# Antibody mutations against a Sulfolobaceae thiamine-binding protein domain

The target is a thiamine-binding protein domain-containing protein from Sulfolobaceae.

Target sequence: MKVLVDIAVEPLGTSSTSISKYVKKVFEILDRRGIRYYPAPSMTTIELDDITQLGYLLKEINDELEKMGVKRVVTLLKIDDRRDKENSIDHKLEVIKK

Starting Fv, numbered sequentially along each chain: VH: QVQLVQSGAEVKKPGASVKVSCKASGYTDDYLPTHWVRQAPGQGLEWMGRIELLDGVTKYAPRLQDRVTMTRDTSTSTVYMELSSLRSEDTAVYYCARLILEDGRIDWVWGQGTTVTVSS VL: DVVMTQSPLSLPVTLGQPASISCKSSQSLDFGPGLTRLNWFQQRPGQSPRRLIYKVSKRASGVPDRFSGSGSGTDFTLKISRVEAEDVGVYYCMQSQYDPYTFGQGTRLEIK

Every structure here, and every gain, loss or tie, is computed rather than measured.

## Around target D31 and R33

What happens with VH P33E + VL R37W? VH P33 rests against target R33, while VL R37 forms a salt bridge with target D31 and hydrogen-bonds to the backbone of target I35.

Predicted affinity falls sharply, and the starting design stays. The variant cannot be placed reliably on the target, so its contacts are unknown. Tryptophan cannot form the salt bridge and removing proline may loosen CDR-H1, but either mutation could be responsible.

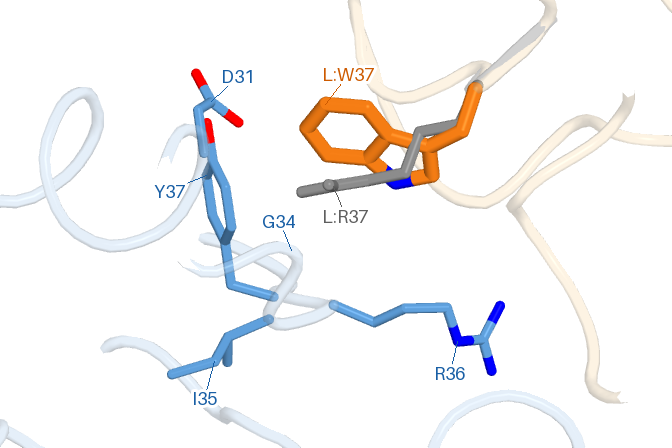
VL R37W laid onto the starting pose, with the old side chain gray, the new one orange, and target residues including D31 and I35 blue. These views use one predicted model apiece and draw its polar contacts as dashes; the text counts only contacts that most of the models share.

Can VL K55, which also forms a salt bridge with target D31, take the charge-preserving mutation K55R?

The change is predicted to impair binding severely and is dropped. No dependable model of the complex emerges. Arginine's longer, broader side chain may not fit where lysine does.

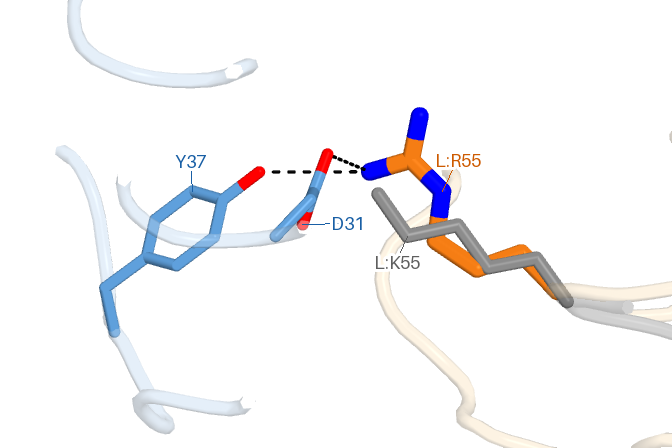
VL K55R beside target D31 and Y37.

## The VH loops and the target's helices

What does VH D55P do in CDR-H2, where the aspartate lies against target Y56?

It comes out ahead in the prediction and becomes the best design so far. Proline touches target T52 and Q53 as well as Y56, suggesting that a compact, uncharged ring suits this helix surface. Elsewhere, VL R37 gains a hydrogen bond to the backbone of target G34, and VH Y31 loses one to target D63.

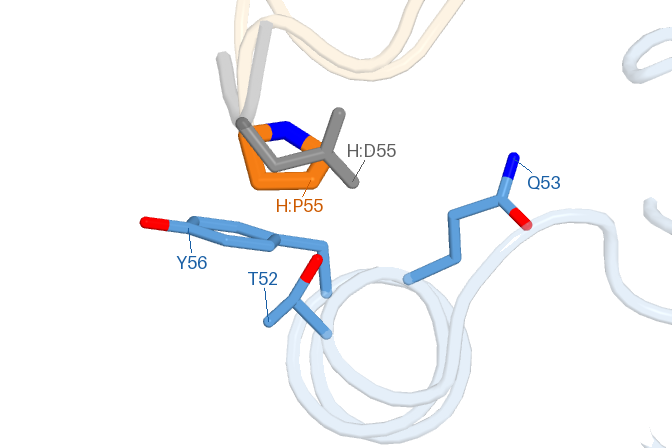
VH D55P with target T52, Q53 and Y56.

How does VH L32Q+L99P fare, replacing two leucines that both touch target R32?

Predicted affinity rises, and both mutations are carried forward. The new residues still touch target R32, and the glutamine adds a hydrogen bond to target E60. VH L101 also gains contact with target R32, while VL L35 leaves target P39. A polar side chain plausibly suits this charged neighborhood, though neither mutation is tested alone.

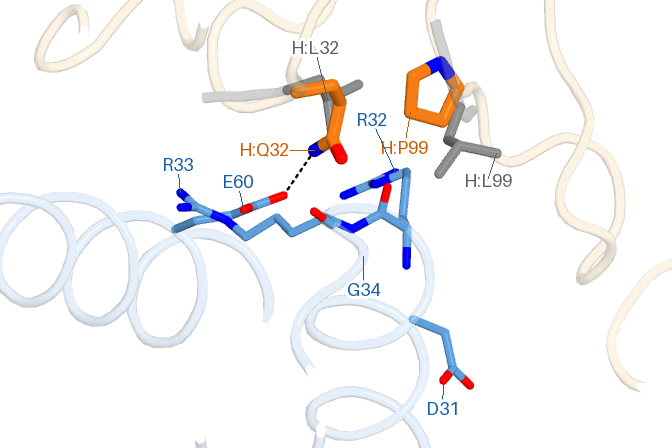
VH L32Q+L99P near target R32, R33 and E60.

VH Y31 now touches target R33, Y56 and E60 and hydrogen-bonds to target K59 and D63. What follows from VH Y31R?

Predicted affinity holds steady, so tyrosine stays. Arginine keeps contact with target E60 and forms a salt bridge with D63, but sits near the target's positive R33. Repulsion and lost ring contacts may cancel the benefit of the new pairing.

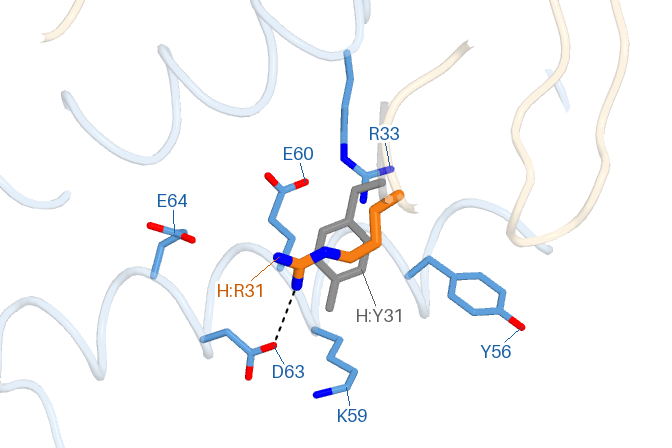
VH Y31R among target R33, Y56, K59, E60 and D63.

What about VH R50N, removing an arginine that pairs with target D49 but lies near the like charge of target K2?

The prediction is about level, and the mutation is left out. Asparagine makes no lasting target contact, and VL Q97 loses its backbone hydrogen bond to target R36. However, VH K59 takes over the salt bridge to target D49, which may compensate.

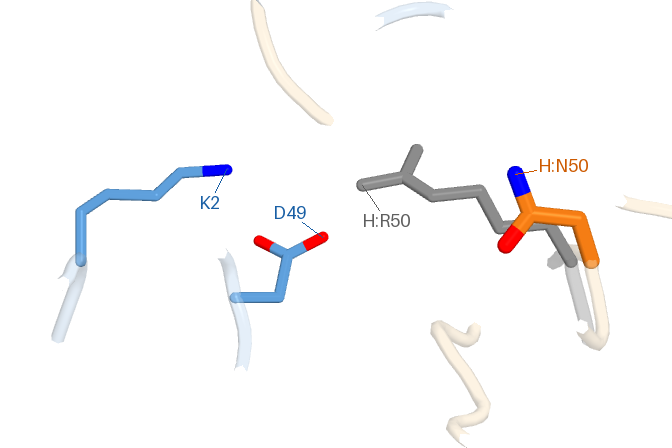
VH R50N with target K2 and D49.

## Rings and apolar side chains across the interface

VL F31 lies against target R36, Y38, I89 and D90. Does adding a hydroxyl through VL F31Y matter?

Little change in affinity is expected, and phenylalanine remains. Tyrosine keeps the contacts with target R36 and I89 but not the others, so a ring against those two may be enough.

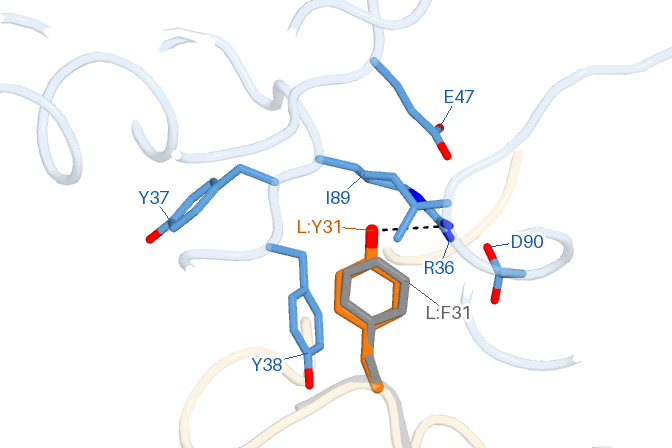
VL F31Y near target R36, Y38, I89 and D90.

How does VH P55Y affect the spot where proline meets target T52, Q53 and Y56?

It comes out behind in the prediction, so proline is kept. Tyrosine touches target T52 and Y56 but not Q53, and VH E52 loses both its hydrogen bond and its packing with target Q53. The bulky ring probably disturbs how the loop sits.

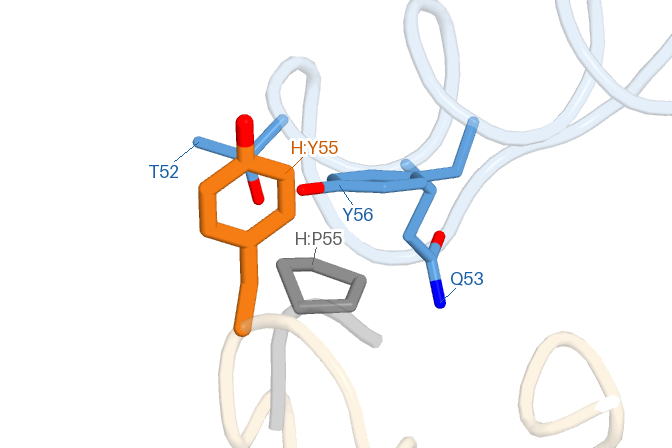
VH P55Y with target T52, Q53 and Y56.

What comes of VH D29F+Y31F? The aspartate sits near the like charge of target E60, while the tyrosine touches target R33, Y56 and E60 and hydrogen-bonds to target K59 and D63.

Predicted binding is essentially unchanged, and neither mutation is kept. VH F29 finds no stable partner, while VH F31 rests against target R33, Y56, K59 and E60 without hydrogen bonds. Those bonds may matter little, or relief of repulsion may offset their loss.

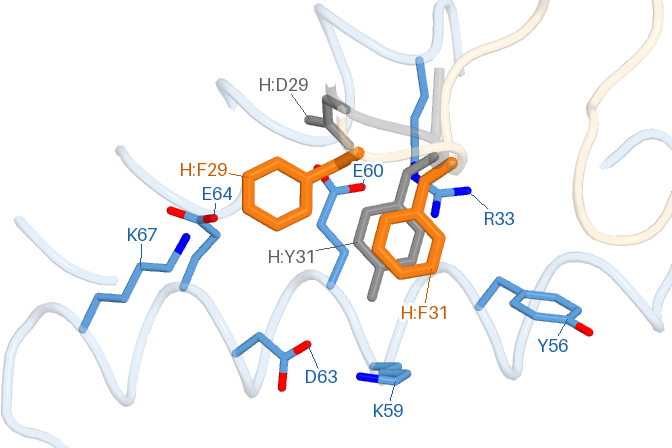
VH D29F+Y31F near target R33, Y56, K59, E60 and D63.

In CDR-H3, VH I106 touches target D31 and R32. What does moving its branch point with VH I106L do?

The mutation is expected to enhance affinity and joins the best design so far. Leucine touches the same two residues, so the contacts do not explain the gain. Its shape may simply fit more comfortably.

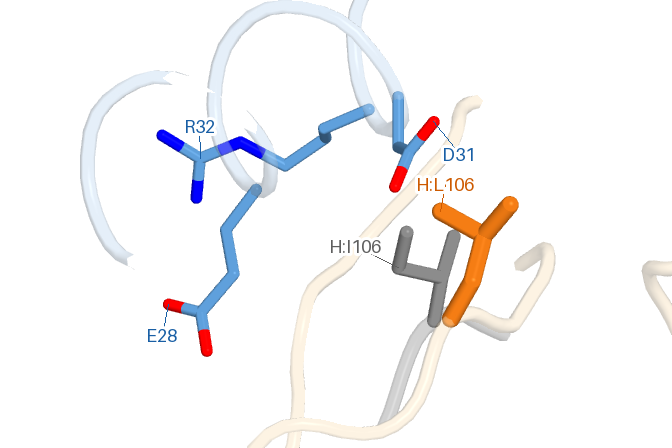
VH I106L beside target E28, D31 and R32.

## CDR-H2 and target Q53

What if CDR-H2 becomes more polar through VH P55Q+V57S? Proline covers target T52, Q53 and Y56, and valine touches target D50 and Q53.

This trial roughly ties in the prediction and is not carried forward. Glutamine retains target Q53 and Y56, serine only grazes valine's former partners, and VH Y31 loses contact with target R33. Proline and glutamine both reach target Q53, unlike aspartate and tyrosine, which may explain the preferences at VH 55.

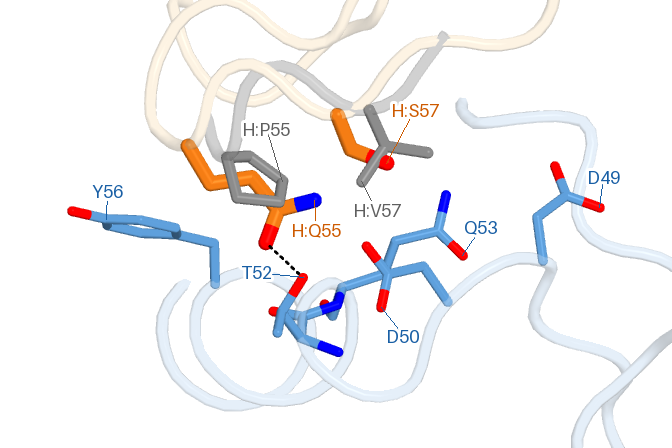
VH P55Q+V57S with target D50, T52, Q53 and Y56.

How does VH E52H+V57T compare, given that the glutamate touches and hydrogen-bonds to target Q53, and the valine lies against target D50 and Q53?

Predicted affinity scarcely moves, leaving the best design so far in place. Histidine keeps the hydrogen bond, and threonine keeps valine's contacts while hydrogen-bonding to target D50. Meanwhile, VL R37 loses its bonds to target D31 and I35, and VH Y31 leaves target R33. Gains and losses may balance.

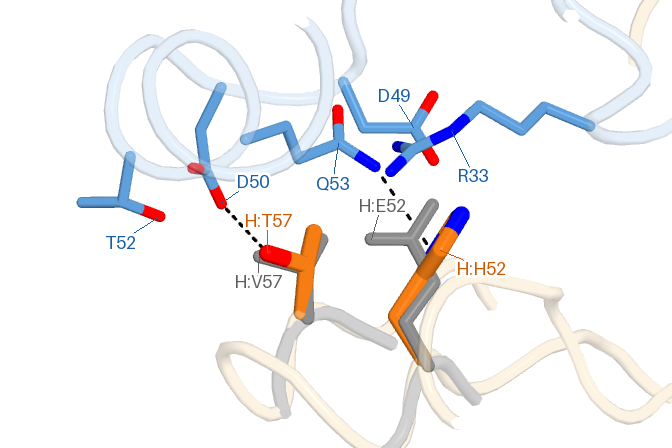
VH E52H+V57T near target R33, D50 and Q53.

## The VL loops and CDR-H3

What is the effect of VL L35V+D99E? The leucine touches target Y37 and P39, and the aspartate forms a salt bridge with target K2 near the negative target D49.

The pair is predicted to be neutral for binding and is set aside. Glutamate reproduces both the attraction and the repulsion, while valine reaches only target Y37. New contacts from VL P33, R37 and K55 to target Y38, G34 and D31, respectively, may make up the difference.

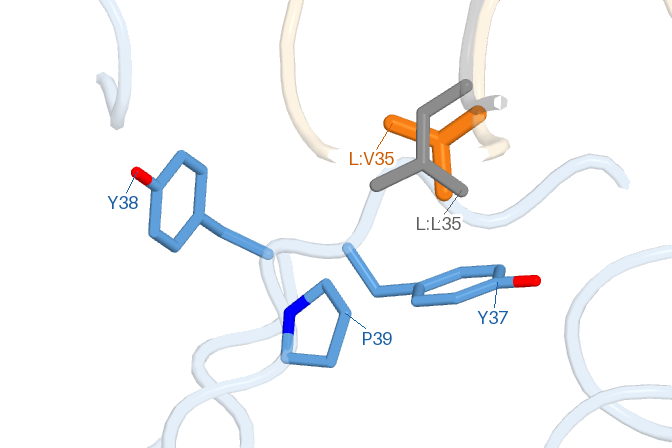
VL L35V beside target Y37, Y38 and P39.

What happens when VL F31E puts an acid in place of the ring lying against target R36, Y38 and I89?

This is expected to reduce affinity, so phenylalanine stays. Glutamate loses those contacts and brings a negative charge near target D90, although VL K55 gains packing against target D31. Since tyrosine is tolerated here, the missing ring and the repulsion are both likely causes.

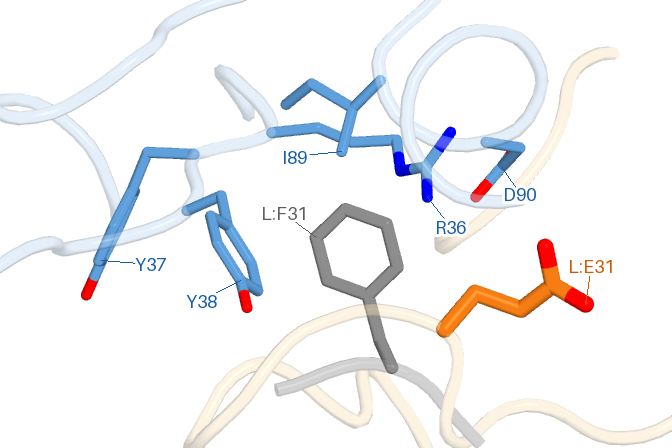
VL F31E among target R36, Y38, I89 and D90.

VH I100 only brushes target R32. Does the smaller, more polar side chain of VH I100T make a difference?

Predicted affinity is much the same, and isoleucine is retained. Threonine's contact with target R32 is just as faint, suggesting that this side chain contributes little to the interface.

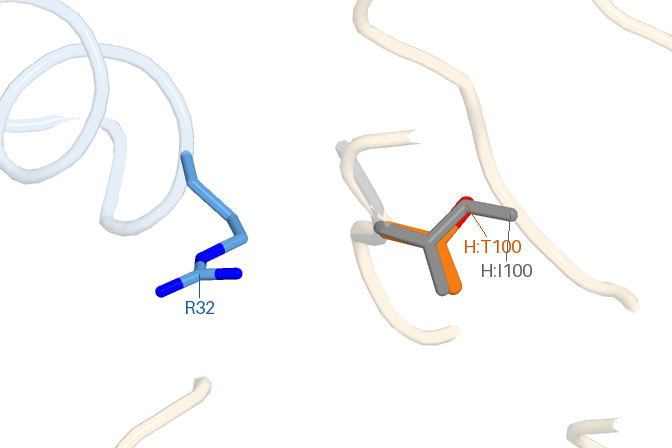
VH I100T next to target R32.

## The whole interface

The best design overall carries VH L32Q+D55P+L99P+I106L and comes out far ahead of the start in the prediction.

Final sequence: VH: QVQLVQSGAEVKKPGASVKVSCKASGYTDDYQPTHWVRQAPGQGLEWMGRIELLPGVTKYAPRLQDRVTMTRDTSTSTVYMELSSLRSEDTAVYYCARPILEDGRLDWVWGQGTTVTVSS VL: DVVMTQSPLSLPVTLGQPASISCKSSQSLDFGPGLTRLNWFQQRPGQSPRRLIYKVSKRASGVPDRFSGSGSGTDFTLKISRVEAEDVGVYYCMQSQYDPYTFGQGTRLEIK

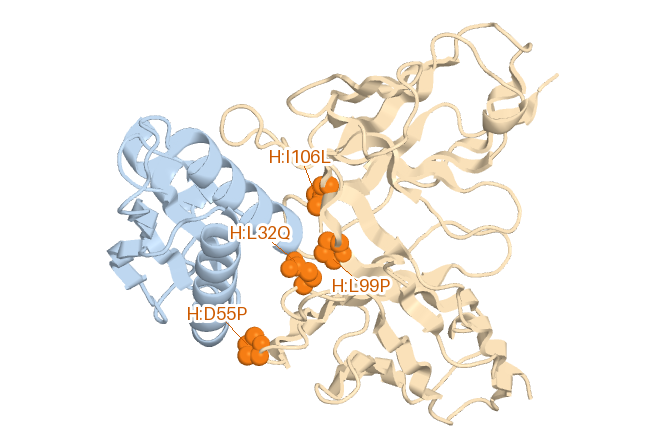
The final complex, with the target pale blue, the binder pale orange, and side chains that differ from the start as orange spheres.

Around target D31 and R32, the predictions favor lysine at VL 55, leucine at VH 106, and glutamine at VH 32 together with proline at VH 99, the glutamine also reaching target E60. Against target T52, Q53 and Y56, they favor a side chain at VH 55 that maintains contact with target Q53, such as proline. Beside target R36 and I89, they favor an aromatic ring at VL 31. VH 31, 50, 52, 57 and 100 tolerate the alternatives tried, some only tested in pairs.

The predictions argue against arginine at VL 55, aspartate or tyrosine at VH 55, glutamate at VL 31, and the combination VH P33E + VL R37W. On this highly charged surface, they appear to reward side-chain fit more consistently than an added salt bridge or hydrogen bond.